The target is a leucine-rich repeat-containing protein from Ruminococcus albus, possibly just one domain of it.

Target sequence: MPSSLRELSAGAFANTSIKEIELPEGMTKIDDFAFAFSYQLEKVTLPDSIEEIDEGAFYSCPKLKEINVPEGLKKIRSNAFVKSGLSDEQKQAFFDKAEEVK

Starting nanobody binder, numbered sequentially rather than by an antibody scheme: QVKLEESGGGLVQAGRSLRLSCAASEHSENIWEMGWFRQAPGKERESVAVILKTRGLTSYADSVKGRFTISRDNAKKTLYLQMNSLKPEDTAVYYCAADDFGSPDYDSWGQGTQVTVSS

Predicted complex (target, then binder):
């Protein structure tokens, strides 16, 4: 990722074949549908600097089962993980951590 | 609760094109995703192409990439599948489906339209 990037742009990794990714420290926002339709994605490591996870950010990532809850999470859309491989308990951990769930 | 009606199927020779249409009912304002699925005899139903309402983001099965194009006319509430360079292995019943408000499963399905590609 470019050193000045603080947000992962809308759709930036849509339709990727990436199996795992670690987002760089300092990134604060995962925009709309950033990883949508990433059918091979199994693991995402989020830096604690992530404050927002937007609409459908991990939409239709059916193999996604490993993702950490960032300590700095403030806002998340309730549909961020629709059709993901995450359990309800995993999704709830994000919703419990966030200050605002929309 | 959305009603979906497919049309445009038929018998075509390999190498030719077909365009499928799927008309959605008046209650389609909440549709999050629409898609085309297909089921060949003796096989499980498989996704062919999907399109999100927001941003028009699309995804295609590998077997149809570069040959099929999904599109949506939001004003007409109609979903299209342009199928070019058809092959005998594209022979299947094609279904239109819609997902309301990003639910885990597709909520609405059409009755299907047969596409038969002769060699």
């Amino acid at each position: 990722m470019p050193s000045s990037l603080r947000e992962l742009s809308a759709g930036a990794f849509a339709n990727t074949s990436i199996k795992e990714i670690e987002l760089p420290e300092g990134m604060t926002k995962i925009d709309d549908f950033a990883f949508a339709f990433s059918y091979q994605l199994e693991k995402v490591t989020l830096p604690d600097s992530i404050e927002e996870i937007d609409e459908g950010a991990f939409y239709s990532c059916p193999k996604l089962k490993e993702i950490n809850v960032p300590e700095g999470l403030k806002k998340i859309r309730s549909n961020a993980f629709v059709k993901s491989g995450l359990s309800d308990e995993q999704k709830q951990a994000f919703f419990d951590k966030a200050e605002e769930v929309k | 609760q959305v009603k979906l009606e497919e049309s445009g199927g038929g018998l075509v020779q390999a190498g030719r094109s077909l365009r499928l249409s799927c008309a959605a009912s008046e209650h389609s304002e909440n549709i999050w995703e629409m898609g085309w699925f297909r089921q060949a005899p003796g096989k499980e139903r498989e996704s062919v192409a999907v399109i999100l309402k927001t941003r028009g983001l699309t995804s295609y099965a590998d077997s149809v990439k570069g040959r099929f194009t999904i599109s949506r006319d939001n004003a007409k509430k109609t979903l299209y599948l342009q199928m070019n360079s058809l092959k005998p292995e594209d022979t299947a019943v094609y279904y239109c489906a819609a997902d309301d408000f990003g639910s885990p499963d597709y909520d609405s399905w059409g009755q299907g339209t047969q596409v038969t590609v002769s060699s």

All structures and binding effects described here are computed predictions, not laboratory measurements.

Q: In the binder, Leu57 of CDR2 rests against target Ala14 and Phe33, while Pro104 of CDR3 grazes target Lys83. What do L57F and P104E do together?

A: The mutant scores below the starting design, which remains the reference, the design on which each mutant is built and against which it is judged. No reliable binding pose emerges, so contacts cannot show which mutation is responsible.

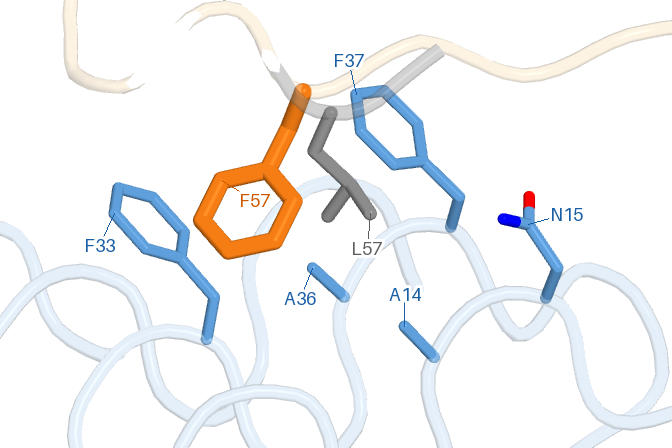
L57F near target Ala14, Phe33 and Phe37, with the old side chain in gray, the new one in orange and target residues in blue. Dashes in these pictures mark polar contacts in a single prediction; the text counts only contacts that most of the models share.

Q: Binder Asp99, in CDR3, forms a salt bridge with target Lys83. What happens with D99I?

A: This mutation is predicted to weaken binding. The mutant's placement is uncertain, but isoleucine cannot pair with a positive charge, so loss of the salt bridge is the likely cost.

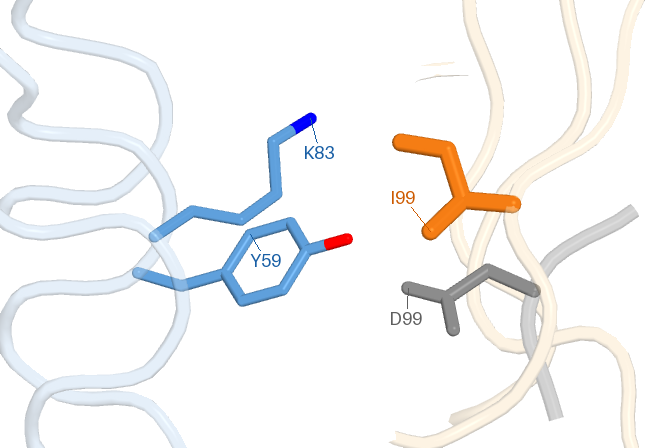
D99I beside target Tyr59 and Lys83.

Q: Binder Glu33, in CDR1, lies against target Tyr59, hydrogen-bonds to it and forms a salt bridge with target Lys83. Binder Val50, in CDR2, touches target Phe37. How does E33L with V50T fare?

A: It ranks lower than the reference and has no dependable pose. Leucine removes a charge that suits the lysine, while threonine brings a hydroxyl to a nonpolar contact. Either could be unfavorable.

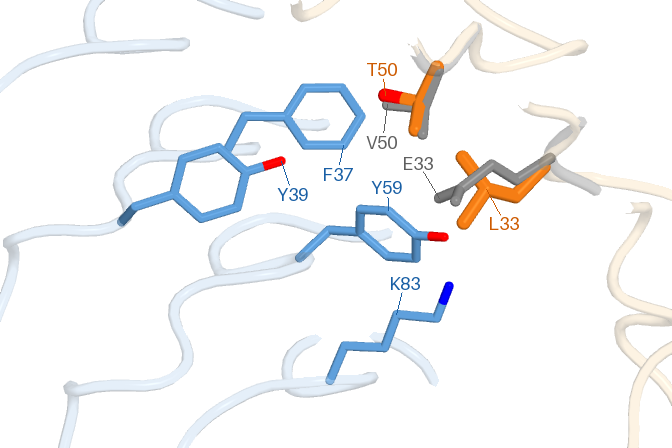
E33L and V50T overlaid on the earlier pose, with target Phe37, Tyr59 and Lys83.

Q: Binder Thr58, in CDR2, makes a backbone hydrogen bond to target Asn15, and binder Asp99 pairs with target Lys83. What follows from T58I and D99Q?

A: The pair is expected to reduce affinity. The new contacts are unresolved. A backbone bond need not depend on the side chain, so suspicion falls on neutral glutamine replacing an acid, although the two effects are not separated.

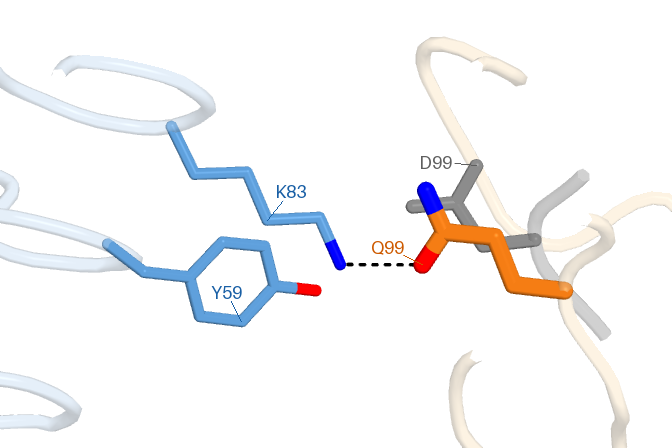
D99Q with target Tyr59 and Lys83.

Q: Binder Leu52, in CDR2, nestles among target Phe33, Phe37 and Tyr59. What if L52Y is combined with D99Y, at the salt bridge to target Lys83?

A: The combination is predicted to diminish binding, and the model settles on no clear complex. Tyrosine may be too bulky for the space among the three rings, but losing the binder's Asp99 could also account for the result.

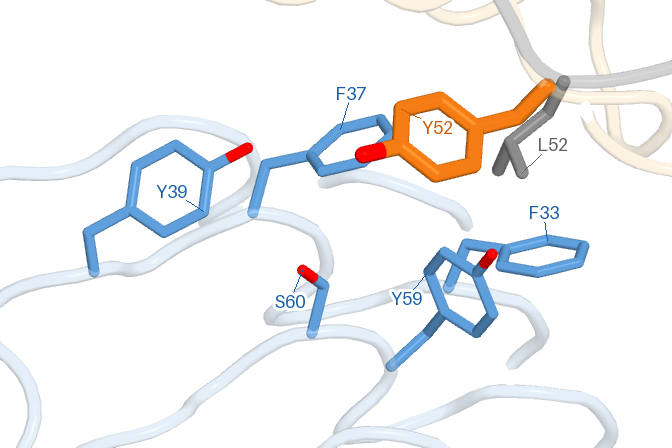
L52Y overlaid on the earlier pose, among target Phe33, Phe37 and Tyr59.

Q: Binder Glu33 engages target Tyr59 and Lys83, and binder Thr54, in CDR2, leans on target Phe33. How do E33I and T54F compare with the reference?

A: The mutant scores below it. With no trustworthy pose, the reason is a guess: isoleucine offers neither the charge nor the hydrogen bonding of glutamate, and the phenylalanine's own effect is unknown.

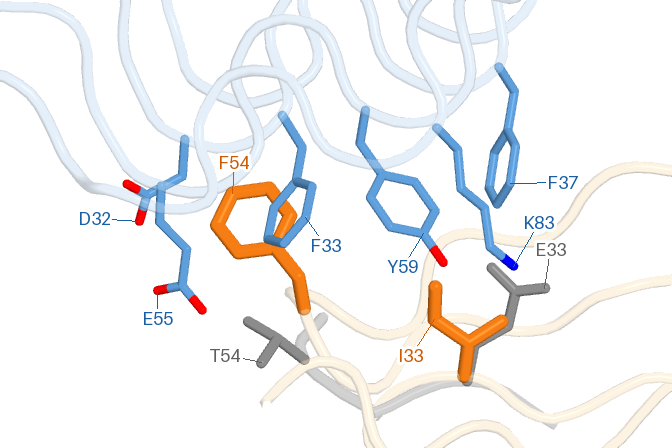
E33I and T54F overlaid on the earlier pose, with target Phe33, Tyr59 and Lys83.

Q: Pro104 and Tyr106, both in the binder's CDR3, only brush target Lys83. What comes of P104Y and Y106W?

A: They are predicted to boost binding greatly, and this mutant becomes the reference. Tyr104 hydrogen-bonds to target Asn79 and lies against target Val82. Trp106 still only brushes the lysine, and binder Trp32 loses its contact with target Asn79. The contacts suggest that tyrosine's ring and hydroxyl suit this partly nonpolar, partly polar patch, though neither mutation is tested alone.

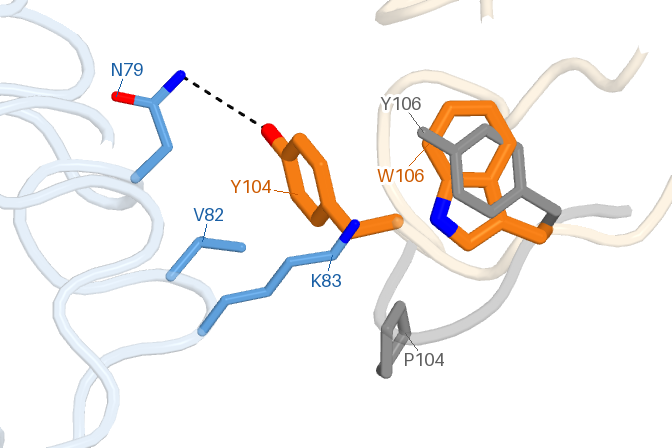
P104Y and Y106W near target Asn79, Val82 and Lys83, with the earlier binder overlaid on the mutant's pose.

Q: Binder Leu57 now touches target Ala14, Phe33 and Phe37. Binder Ser59, also in CDR2, meets target Phe37 and hydrogen-bonds to target Asn15. What is the effect of L57M with S59A?

A: The mutant ranks far lower than the reference and cannot be placed with confidence. Alanine lacks the hydroxyl for a hydrogen bond, and flexible methionine may fit the nonpolar patch less snugly than leucine.

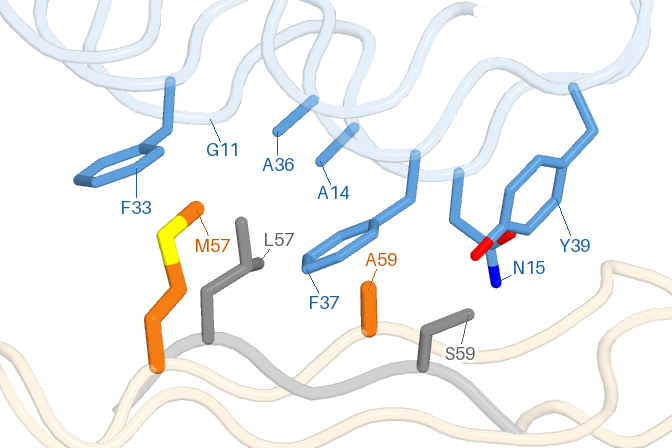
L57M and S59A with target Ala14, Asn15, Phe33 and Phe37.

Q: Binder Thr54 and Leu57 both contact target Phe33, and the leucine also reaches target Ala14 and Phe37. What about T54Q with L57F?

A: Affinity is expected to be sharply reduced, and the binding geometry is unclear. Phenylalanine at binder position 57 again appears in a poorer mutant, hinting at crowding, but again it has a companion mutation.

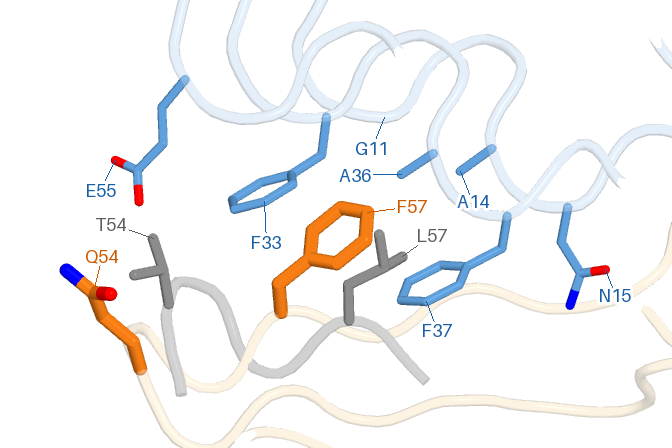
L57F and T54Q with target Ala14, Phe33, Phe37 and Glu55.

Q: Binder Glu33 bonds with target Tyr59 and Lys83, while binder Leu57 covers target Ala14, Phe33 and Phe37. Where do E33K and L57I leave the design?

A: It scores far below the reference, and the pose shifts. Ile57 keeps the same partners, but Lys33 retains only its packing against target Tyr59. Also gone are the hydrogen bonds from binder Trp32 to target Tyr59 and from binder Ser59 to target Asn15, along with binder Asp99's salt bridge.

In exchange, binder Trp32 touches target Val82, binder Lys53 pairs with target Glu55, and binder Thr54 hydrogen-bonds to target Asp32. Repulsion between the new lysine and target Lys83 plausibly drives a rearrangement that these gains cannot offset.

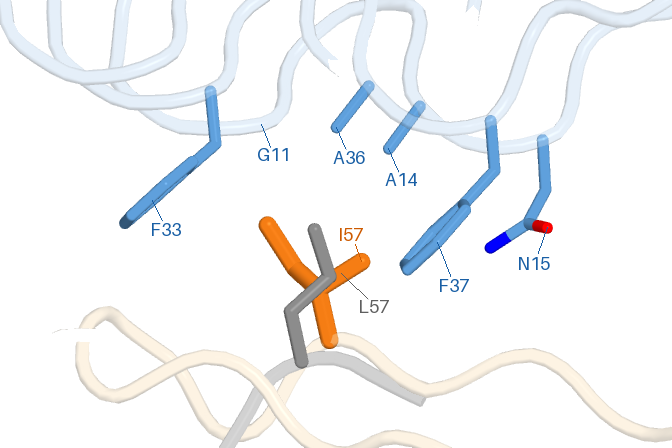
L57I beside target Ala14, Phe33 and Phe37.

Q: Binder Trp32, in CDR1, lies across target Phe33, Glu55 and Tyr59 and hydrogen-bonds to that tyrosine. Binder Asp99 pairs with target Lys83. What do W32K and D99A do?

A: They are predicted to weaken binding severely. No convincing complex is modelled, but the mutant gives up both a broad aromatic surface and an acid, and each loss may contribute.

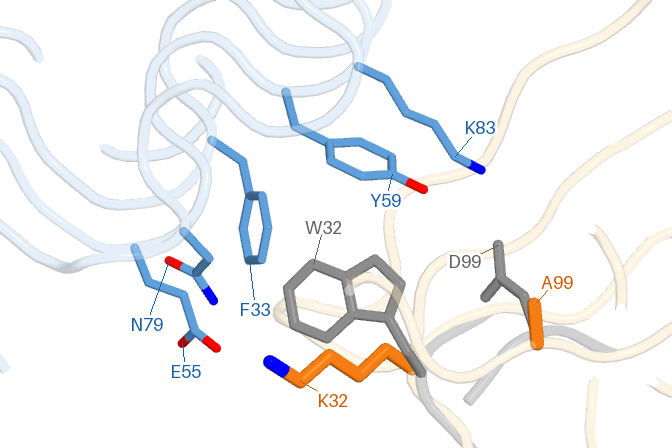
W32K and D99A overlaid on the earlier pose, with target Phe33, Glu55, Tyr59 and Lys83.

Q: Binder Leu52 sits among target Phe33, Phe37 and Tyr59, and binder Leu57 meets target Ala14, Phe33 and Phe37. What results from L52R with L57F?

A: The mutant scores far below the reference, and its contacts cannot be assigned reliably. Arginine may pay a price for burying its charge among the rings, and phenylalanine may again be too large.

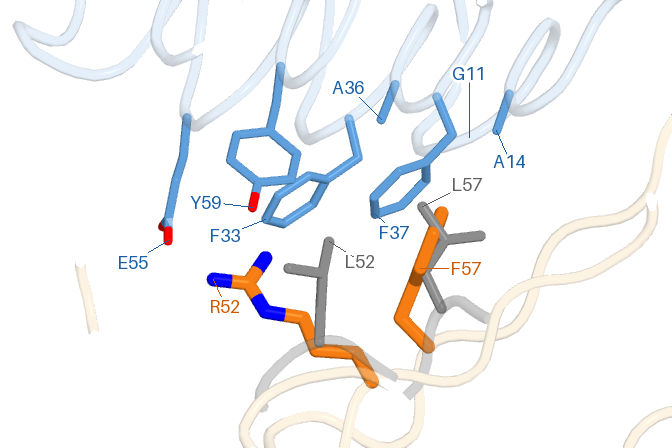
L57F and L52R with target Ala14, Phe33, Phe37 and Tyr59.

Q: What about W32K alone, replacing the binder ring that spans target Phe33, Glu55 and Tyr59?

A: It ranks far lower than the reference. Lys32 forms a salt bridge with target Glu55 but sits near the positive charge of target Arg77, and binder Tyr104 loses contact with target Val82. A salt bridge beside a repelling charge appears to be a poor trade for tryptophan's packing and hydrogen bond.

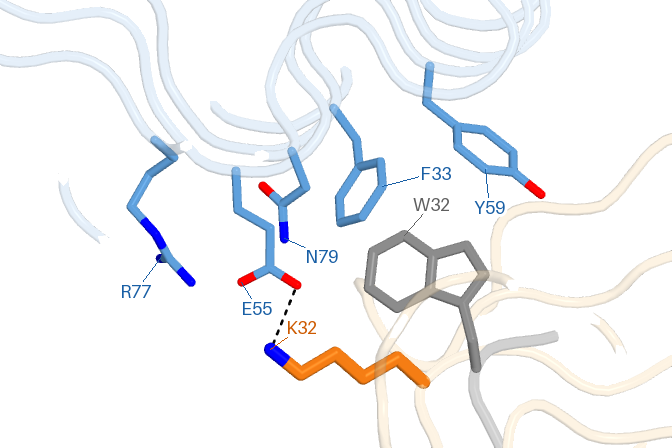
W32K among target Phe33, Glu55, Tyr59 and Arg77.

Q: Binder Arg55, in CDR2, touches target Ala10 and forms a salt bridge with target Asp32. How does R55V fare?

A: It is expected to enhance affinity and is carried into the reference. Val55 settles against target Phe33, while binder Thr54 and Leu57 lose contact with that ring. A compact nonpolar contact may be worth more here than a salt bridge that requires a long, flexible side chain to hold still and shed water.

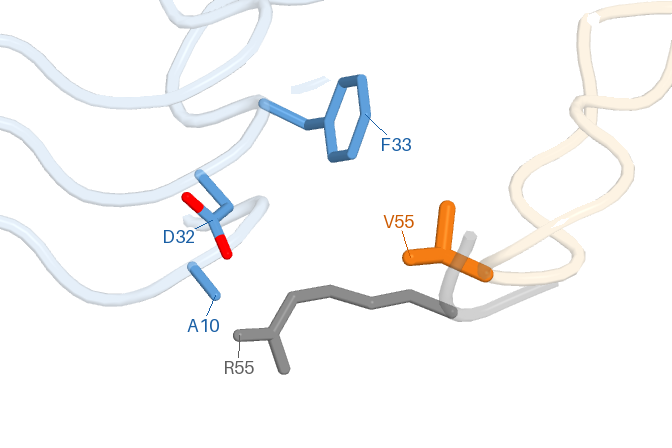
R55V with target Ala10, Asp32 and Phe33.

Q: Binder Leu57 now rests on target Ala14 and Phe37. Binder Tyr104 lies against target Asn79 and Val82 and hydrogen-bonds to the asparagine. What happens with L57T and Y104I?

A: The pair is predicted to diminish binding greatly, and no clear pose emerges. Threonine is shorter and more polar than leucine, and isoleucine lacks tyrosine's ring and hydroxyl, so both patches may suffer.

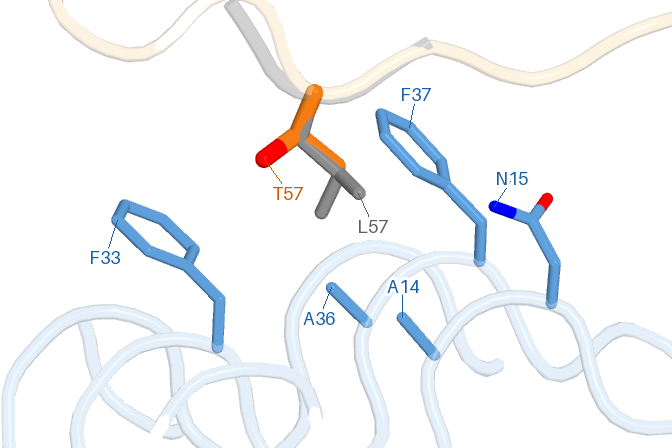
L57T overlaid on the earlier pose, with target Ala14, Phe33 and Phe37.

Q: Binder Glu33 touches target Phe37 and Tyr59, hydrogen-bonds to the tyrosine and pairs with target Lys83. What does E33R do?

A: It is expected to reduce affinity sharply. Although the pose is uncertain, this single mutation shows that the position matters in its own right. Reversing the charge probably turns attraction to target Lys83 into repulsion.

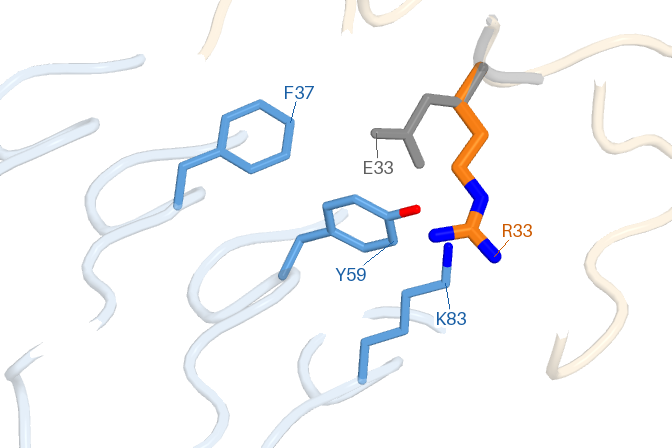
E33R overlaid on the earlier pose, with target Phe37, Tyr59 and Lys83.

Q: Binder Glu33 bonds with target Tyr59 and Lys83, while binder Ser59 touches target Phe37 and hydrogen-bonds to target Asn15 and Tyr39. How do E33F and S59Y compare with the reference?

A: The mutant ranks far lower, with no dependable placement on the target. Phenylalanine cannot replace the acid's polar bonds, and tyrosine may be too long to put its hydroxyl where serine does. Their separate costs are unknown.

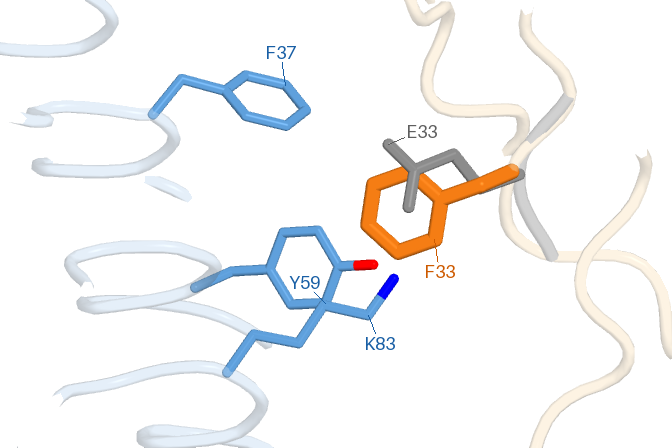
E33F overlaid on the earlier pose, with target Phe37, Tyr59 and Lys83.

Q: Binder Leu52 contacts target Phe33, Phe37 and Tyr59, while binder Thr54 now has no consistent partner on the target. What follows from L52I and T54R?

A: They are predicted to strengthen binding, and both enter the reference. Ile52 keeps the same aromatic partners, Arg54 forms salt bridges with target Asp32 and Glu55, and binder Leu57 regains its contact with target Phe33. Arginine's reach to these acids is the likeliest source of the gain, although isoleucine's different shape may also help.

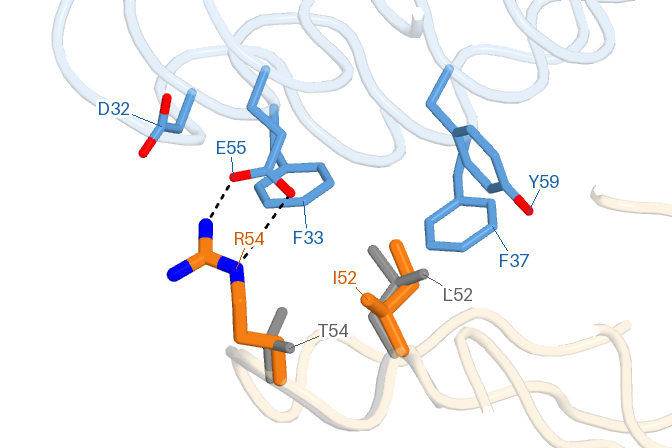
L52I and T54R with target Asp32, Phe33, Phe37, Glu55 and Tyr59.

Q: Binder Leu57 once more spans target Ala14, Phe33 and Phe37. What is the effect of L57V?

A: The mutant scores below the reference. Val57 keeps only the contact with target Phe37, and binder Tyr104 gains a backbone hydrogen bond to target Lys83. Valine seems too short to cover the nonpolar patch, and the added bond apparently does not compensate.

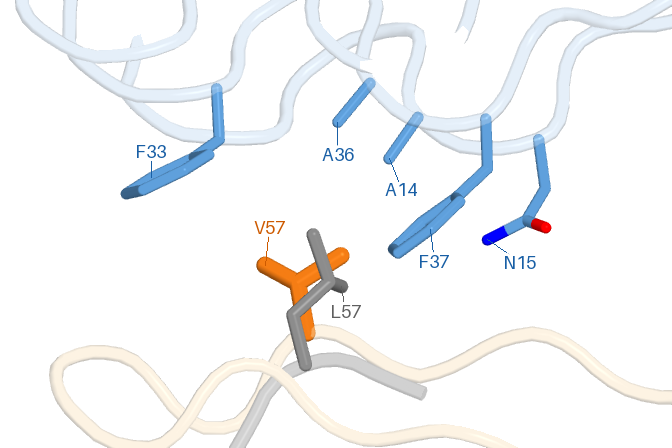
L57V beside target Ala14, Phe33 and Phe37.

The best design overall carries L52I, T54R, R55V, P104Y and Y106W. It ranks far higher than the starting nanobody, and its interface is predicted with confidence.

Final sequence: QVKLEESGGGLVQAGRSLRLSCAASEHSENIWEMGWFRQAPGKERESVAVIIKRVGLTSYADSVKGRFTISRDNAKKTLYLQMNSLKPEDTAVYYCAADDFGSYDWDSWGQGTQVTVSS

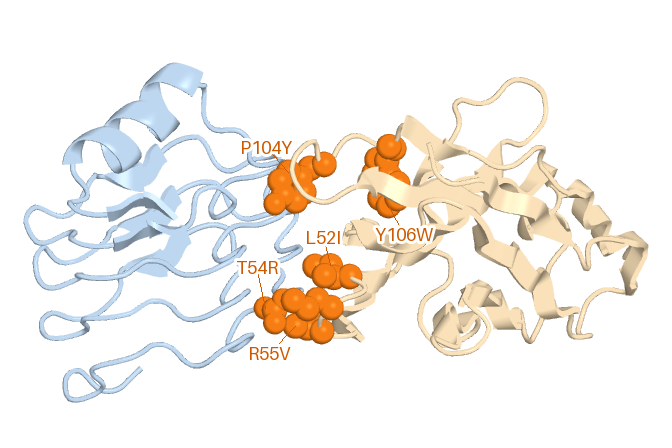
The whole final complex, with the target in pale blue, the binder in pale orange and the side chains that differ from the start as orange spheres.

Against this target, the predictions favor covering the aromatic patch of target Phe33, Phe37 and Tyr59 with well-fitted nonpolar side chains: the broad ring of binder Trp32 and the aliphatic Val50, Ile52, Val55 and Leu57. Around that core they favor matched charges, with binder Glu33 and Asp99 facing target Lys83, and binder Arg54 facing target Asp32 and Glu55. Hydrogen bonds complete the modelled interface. Binder Ser59 and the backbone of Thr58 meet target Asn15, the serine also reaches target Tyr39, and binder Tyr104 bonds to target Asn79 while resting on Val82.

The predictions disfavor removing the acid at binder position 33 or 99, placing a positive charge at 32 or 33, and shortening Leu57. Aromatic side chains at binder positions 52 and 57, arginine at 52, and replacements for Ser59 or Tyr104 also look unpromising, though that evidence comes only from paired mutations.